Student: The target is a thiamine-binding protein domain-containing protein from Planctomycetota, possibly just one domain of it: MRVQAEVSLYPLRTGKLSGPVKEFCDVLRSHGLSVETRSMSTLVTGESDKLFDAVKEGFDVAAQRTEIVIDCRISNACPEAAGQKLTENERVD
The starting nanobody is: QVQLVESGGGLVQAEGSLRLSCLVSGDVSDIHFMGWYRQAPGKQREFVARITDDDETYYADSVRGRFTISKDNSKKTLYLQMGSLQPEDTAVYYCRLYSSNSYWGQGTQVTVSS

In silico complex, binder last:
Amino acid sequence: MRVQAEVSLYPLRTGKLSGPVKEFCDVLRSHGLSVETRSMSTLVTGESDKLFDAVKEGFDVAAQRTEIVIDCRISNACPEAAGQKLTENERVD
Amino acid sequence: QVQLVESGGGLVQAEGSLRLSCLVSGDVSDIHFMGWYRQAPGKQREFVARITDDDETYYADSVRGRFTISKDNSKKTLYLQMGSLQPEDTAVYYCRLYSSNSYWGQGTQVTVSS
């Protein structure tokens, strides 16, 4: 099934801040995912099995360099899957 | 146009050694990092070793202390020196390259007899 994710990688101890993020994104693309890098996050779209596999490999690659945190939001209610409807806001504010 | 060609696999007795090579052929303008993976029959492909642009190395726990990854940027070649080989190391070994794209080699068979 198609999913959309917003993924942020935070290297905690590093003298090379861009290296782990770059390697992570390279891993995601190698799994056939659509990857759009933004200033504070990465937008990822593709099949769910590929996304979970890619995030696991990407975490492992980045974690070999330094301690990291990954922050992920993953949804199957993405605009591509719901392009035929308006997305309801189900949250309470 | 980019190809990764592994070589150096073969049959070796337990406690023996092998050296794998991976030649990057074709027009690759920037190699960010490379690594080795392996896949035993009926198992999932697993990470073995990785080397970065600045020569930092990382190893799976199962091979740490026995295997050494290295590269020669001028020859576009990645190496894996494998020592103290055990039957559990029997697998097809794959080279992987990450640049602006990523690539897999076709694999080379390593067989360790008891």

Tutor: However plausible they seem, all the structures and binding effects here are computed predictions, not measurements.

Student: Numbering sequentially along each chain, what does R50->S do in the nanobody's CDR2?

Tutor: The modelled interaction gets weaker. A long, positive side chain becomes a short, neutral one, but neither design has a reliable pose, so no lost contact can be blamed.

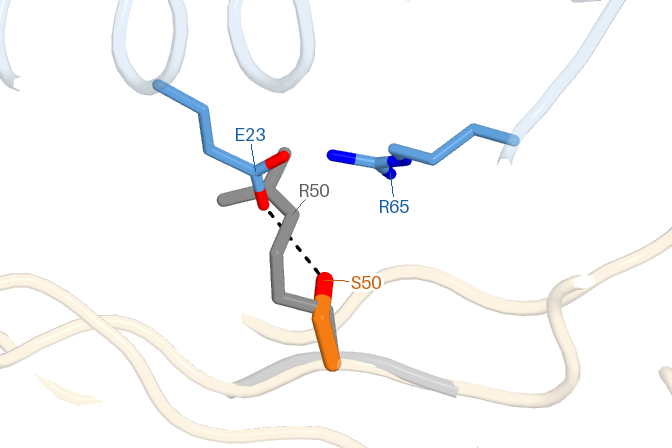
R50->S near target E23 and R65, with the old binder laid onto the new pose, the old side chain gray, the new one orange and target residues blue. These views use one predicted model apiece and draw its polar contacts as dashes; a bond that most other predictions lack is treated as absent in the text.

Student: And S102->K, in CDR3?

Tutor: The modelled interface is essentially unchanged. The added length and charge leave the pose uncertain, and the starting design remains the baseline.

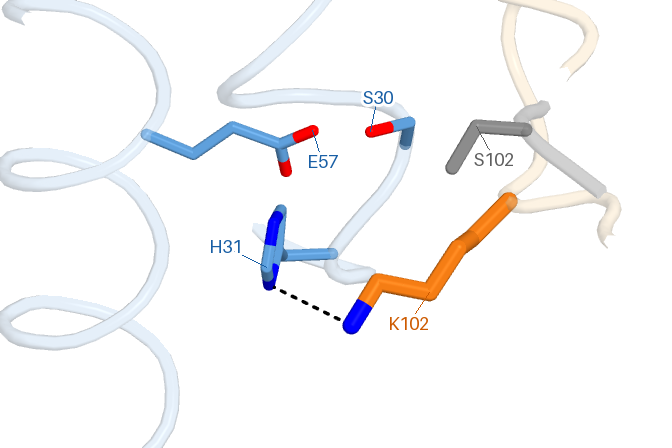
S102->K near target S30, H31 and E57, with the old binder superimposed on the new pose.

Student: What about T52->R in CDR2, together with R96->Q and S102->I in CDR3?

Tutor: The modelled interface deteriorates. This variant moves a positive charge between loops and adds a hydrophobic side chain. Without a dependable pose or separate tests, no one substitution can be held responsible.

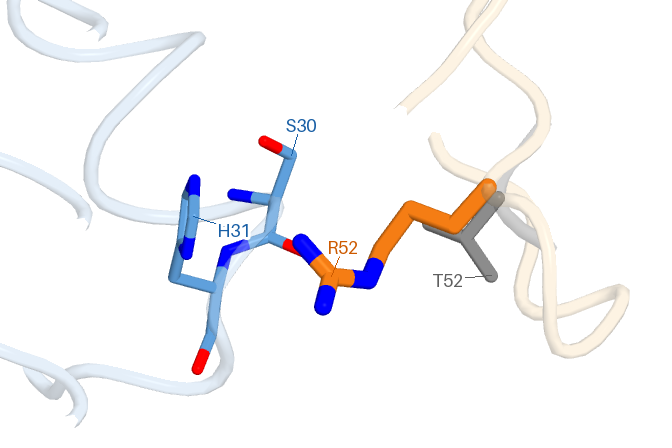
T52->R near target S30 and H31, with the old binder overlaid on the new pose.

Student: What if D54->K reverses a charge in CDR2?

Tutor: That weakens the modelled interaction. Aspartate may suit this position better than lysine, though the placement is too uncertain to name a partner.

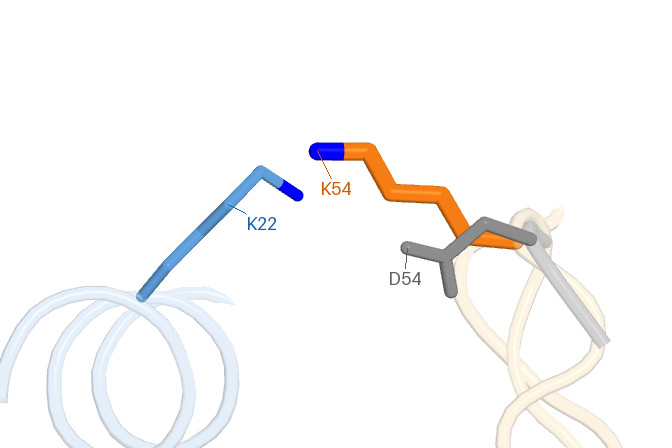
D54->K near target K22, with the old binder laid onto the new pose.

Student: How does Y98->E fare in CDR3?

Tutor: The modelled interface deteriorates when this aromatic ring gives way to an acid. Losing nonpolar surface could matter, but there are no trustworthy contacts to confirm it.

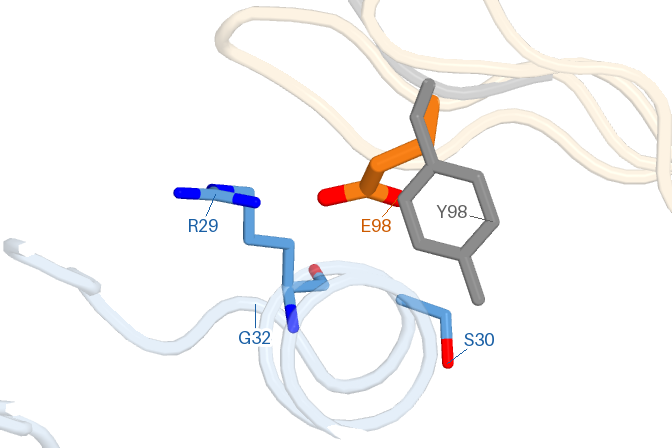
Y98->E near target R29, S30 and G32, with the old binder superimposed on the new pose.

Student: And H32->E, in CDR1?

Tutor: Here the modelled interaction gets weaker. Glutamate replaces a ring that can both pack and hydrogen-bond, although the unresolved pose leaves the cause open.

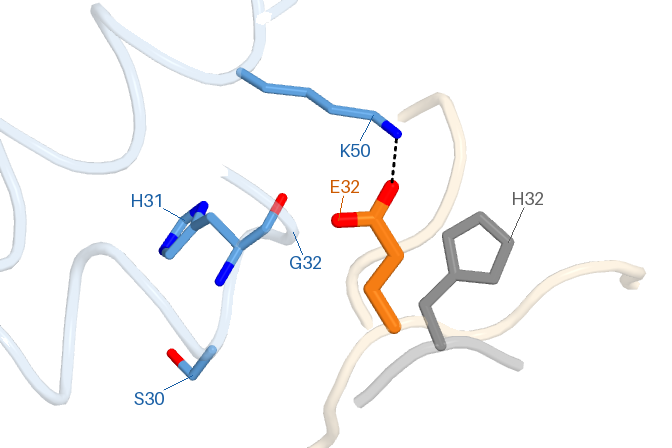
H32->E near target S30, H31, G32 and K50, with the old binder overlaid on the new pose.

Student: What does its neighbour do with F33->Y?

Tutor: The modelled interface deteriorates. Tyrosine adds only a hydroxyl, which can be costly to bury without a partner, but that is conjecture while neither pose is settled.

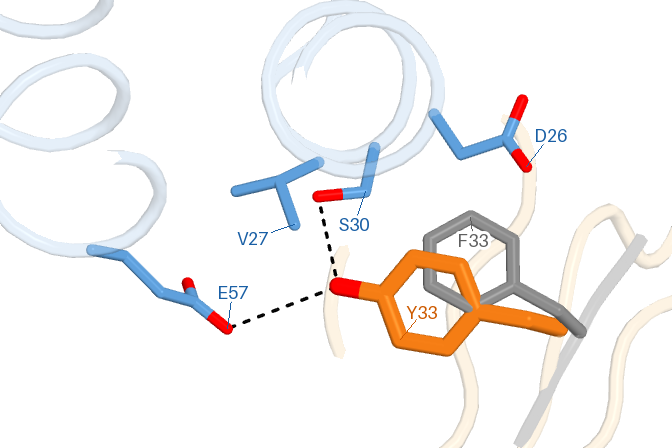
F33->Y near target D26, V27, S30 and E57, with the old binder laid onto the new pose.

Student: What happens with S99->T in CDR3?

Tutor: The modelled interaction gets stronger, and this variant becomes the baseline. A credible pose now emerges, in which T99 only grazes target D26. So light a contact hardly explains the gain; perhaps the branched side chain influences the loop's shape.

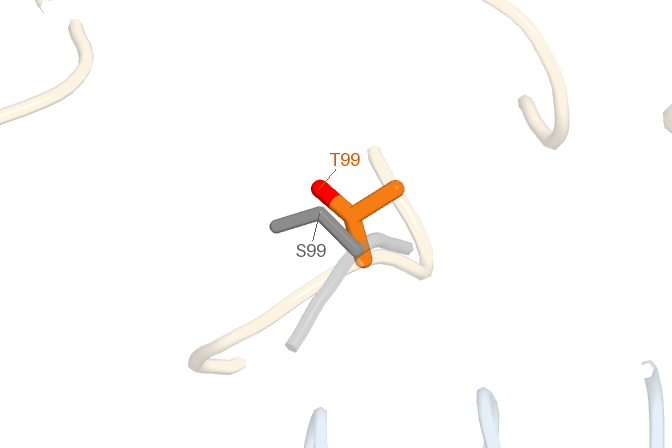
S99->T, with the old binder laid onto the new pose and no target residue close enough to be drawn.

Student: From there, what about F33->L, D53->E and Y98->D together?

Tutor: The modelled interface deteriorates sharply. In the baseline, the binder's F33 packs against target E23, D26, V27 and V61, and its Y98 against V27. Its D53 forms a salt bridge with K22 but lies near the like-charged D26. The variant has no reliable pose. Removing both rings and putting an acid by a valine probably suits that patch poorly, though the effects cannot be separated.

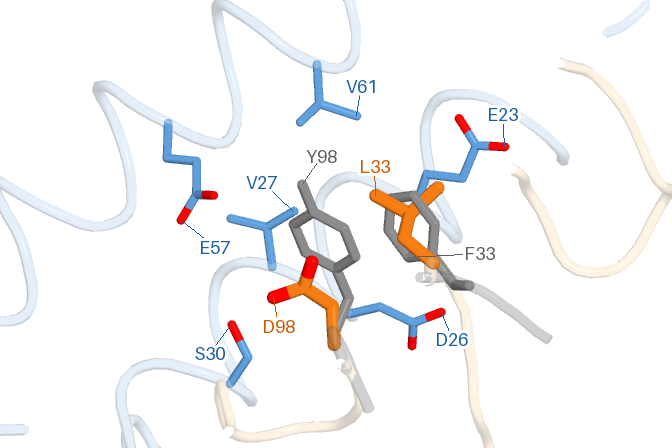
F33->L and Y98->D laid onto the earlier pose, with target E23, D26, V27, S30, E57 and V61.

Student: And Y98->L on its own?

Tutor: The modelled interaction gets much stronger, making this the baseline. Where tyrosine rested on target V27, leucine packs against both D26 and V27, and the pose shifts. The binder's H32 gains packing on K22 and E23 and a hydrogen bond to D26, while its F33 leaves E23 and its Y58 leaves R65. A compact hydrophobic side chain seems to seat the nanobody better on this helix than either tyrosine or an acid.

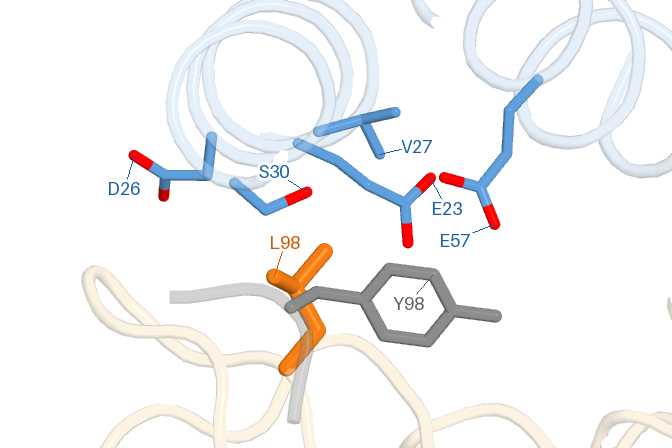
Y98->L with target E23, D26, V27, S30 and E57.

Student: What does Y58->S do in CDR2?

Tutor: The modelled interface holds about level, so the baseline stays. Tyrosine packs on target Q64 and hydrogen-bonds to its backbone, whereas serine keeps only the packing. The binder's H32 also loses touch with K22. However, the binder's E56 now packs on Q64 and hydrogen-bonds to it through its own backbone, which may compensate.

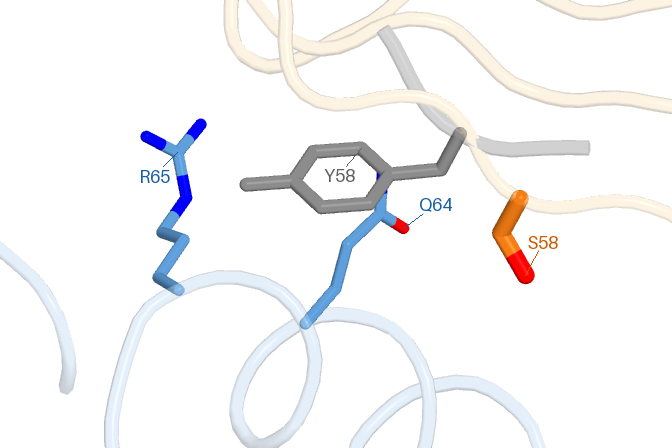
Y58->S beside target Q64 and R65.

Student: And Y58->D at the same position?

Tutor: The modelled interaction becomes far weaker. Tyrosine's contacts with target Q64 give way to an uncertain pose. Since serine is tolerated, losing the ring is unlikely to be the whole cause. Charge is the likelier problem, as aspartate is costly to shield from water and normally cannot donate a hydrogen bond.

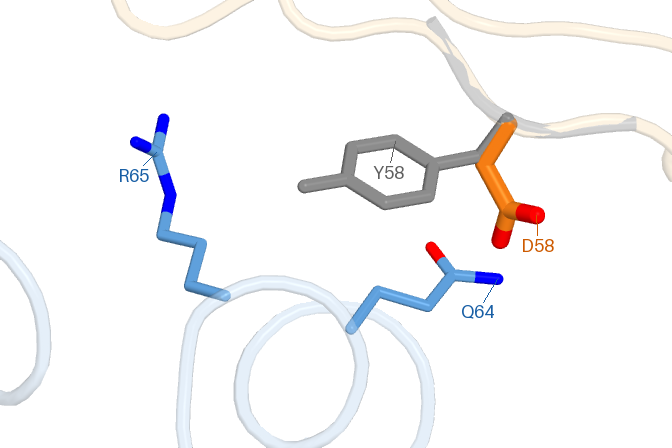
Y58->D laid onto the earlier pose, beside target Q64 and R65.

Student: Back in CDR3, what about T99->G?

Tutor: The modelled interface deteriorates. Both residues merely brush target D26, so the differences lie elsewhere. The binder's H32, F33 and R50 lose their packing on K22, V27 and V61, respectively. R50 gains a salt bridge with E23 but also approaches the positive R65. Glycine may loosen the loop enough to disturb the wider fit.

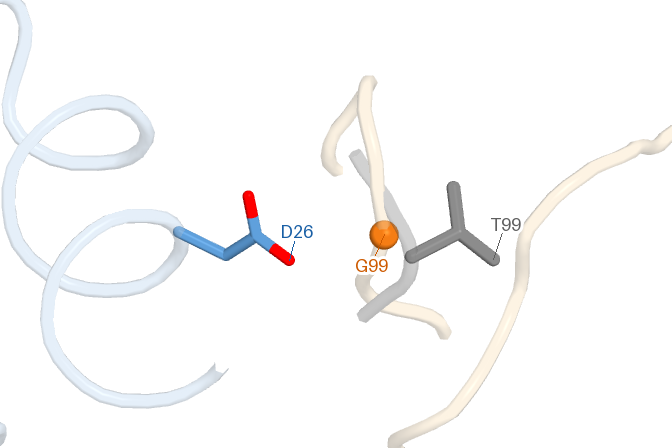
T99->G beside target D26.

Student: How does T99->F compare?

Tutor: It makes the modelled interaction much weaker. Phenylalanine packs against target D26, which threonine only skims, but the pose shifts. The binder's F33 gains packing on E23 and D26, and its T52 a hydrogen bond to R65. Meanwhile its H32 loses the packing on K22 and E23 and the hydrogen bond to D26. The bulky ring appears to buy local contact at the expense of a better arrangement.

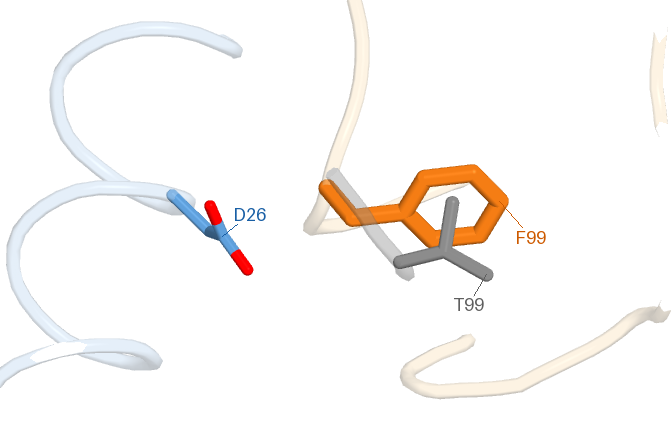
T99->F beside target D26.

Student: What about combining T52->S, E56->G and T99->S?

Tutor: The modelled interface improves, and all three are carried into the baseline. Binder position 52 goes from packing on target R65 to just grazing it. Position 56 has no steady contact before or after, and 99 still brushes D26. These contacts do not explain the gain, and no single substitution can take the credit.

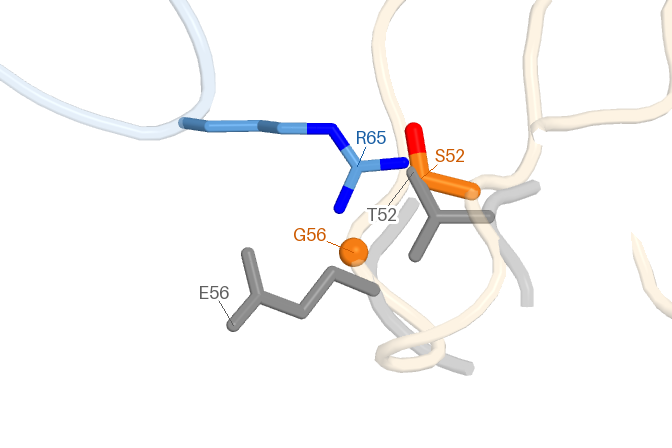
T52->S and E56->G, shown with target R65.

Student: And H32->D with R50->Y and R96->S?

Tutor: The modelled interaction weakens greatly. In the baseline, the binder's H32 packs on target K22, E23 and D26, hydrogen-bonds to D26, and bonds through its backbone to R65. Its R50 packs on V61 and hydrogen-bonds to Q64, while its R96 hydrogen-bonds to S30 and forms a salt bridge with E57. The variant has no dependable pose. Placing an acid near E23 and D26 while removing E57's charged partner plausibly hurts, though each share is unknown.

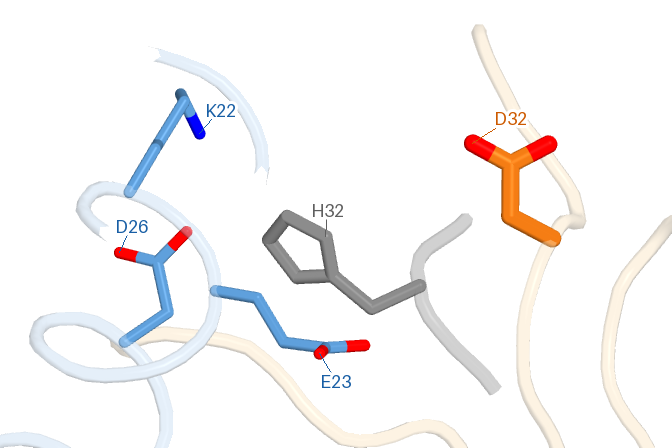
H32->D laid onto the earlier pose, beside target K22, E23 and D26.

Student: What comes of S52->T, S99->D and S100->K?

Tutor: The modelled interface deteriorates markedly. The binder's T52 regains packing on target R65, and D99 skims D26 as serine does. K100 loses serine's hydrogen bond to K22 and only brushes D26. Elsewhere, the binder's H32 and Y58 lose their hydrogen bonds to R65 and Q64, and its F33 leaves V27. An acid near D26 and a lysine replacing K22's partner could both be unfavorable, but neither is tested alone.

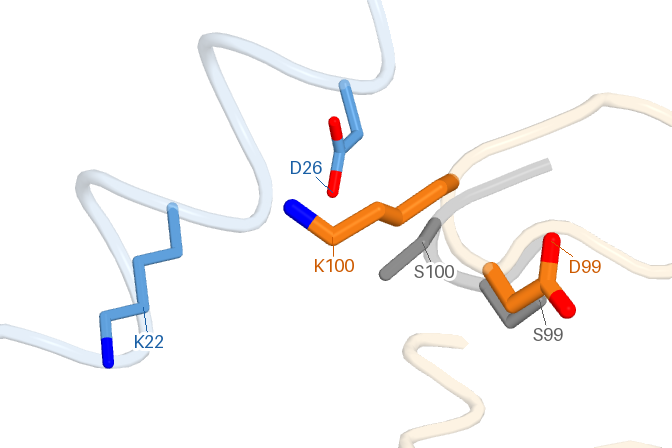
S100->K and S99->D beside target K22 and D26.

Student: What about D53->E, D54->F and Y58->I, all in CDR2?

Tutor: The modelled interaction gets far weaker. In the baseline, both binder aspartates form salt bridges with target R65, and Y58 packs and hydrogen-bonds at Q64. The variant cannot be placed reliably. Phenylalanine cannot form a salt bridge, glutamate changes the acid's reach, and isoleucine lacks a hydroxyl, so any of them might contribute.

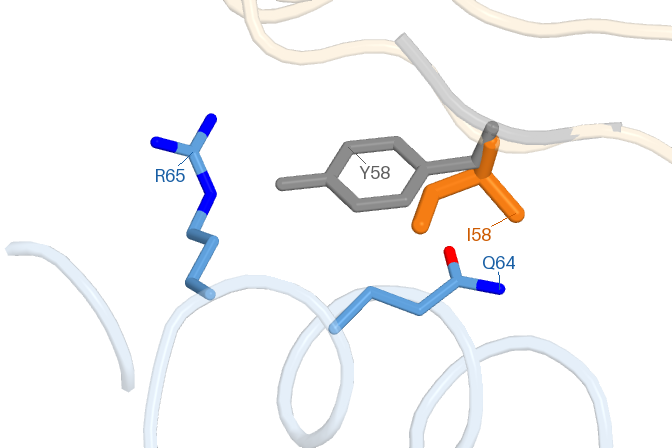
Y58->I laid onto the earlier pose, beside target Q64 and R65.

Student: Which design is best overall?

Tutor: It is the one carrying T52->S, E56->G and Y98->L, with position 99 back to its original serine. Its modelled interaction is much stronger than the starting design's, and its interface is predicted with confidence.

Its sequence is: QVQLVESGGGLVQAEGSLRLSCLVSGDVSDIHFMGWYRQAPGKQREFVARISDDDGTYYADSVRGRFTISKDNSKKTLYLQMGSLQPEDTAVYYCRLLSSNSYWGQGTQVTVSS

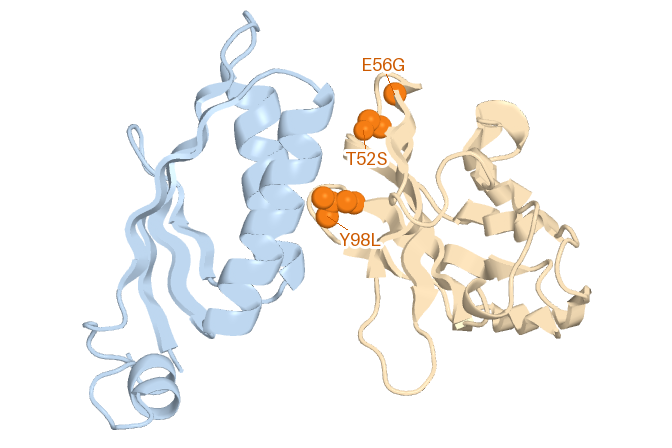
The whole final complex, with the target pale blue, the binder pale orange and side chains that differ from the start as orange spheres.

Student: So what does this target want from a binder?

Tutor: The predictions favor nonpolar packing on its helices, surrounded by matched polar partners. The binder's F33 covers target V27 and V61, while L98, the clearest single gain, covers D26 and V27. The binder's H32 supplies a ring that packs along K22, E23 and D26 and hydrogen-bonds to D26.

Around these, the predictions favor binder acids at 53 and 54 for target R65, arginine at 96 for E57 and S30, and arginine at 50 for V61 and Q64. The binder's framework Y37 hydrogen-bonds to E57, its S100 hydrogen-bonds to K22, and its S102 rests on S30. Several of these preferences rest on contacts and combined substitutions, so they are less certain.

Binder position 58 accepts tyrosine or serine against Q64, and 99 does best with a small serine or threonine. The predictions argue against acids at 32, 58 and 98, tyrosine at 33, and glycine or a bulky ring at 99.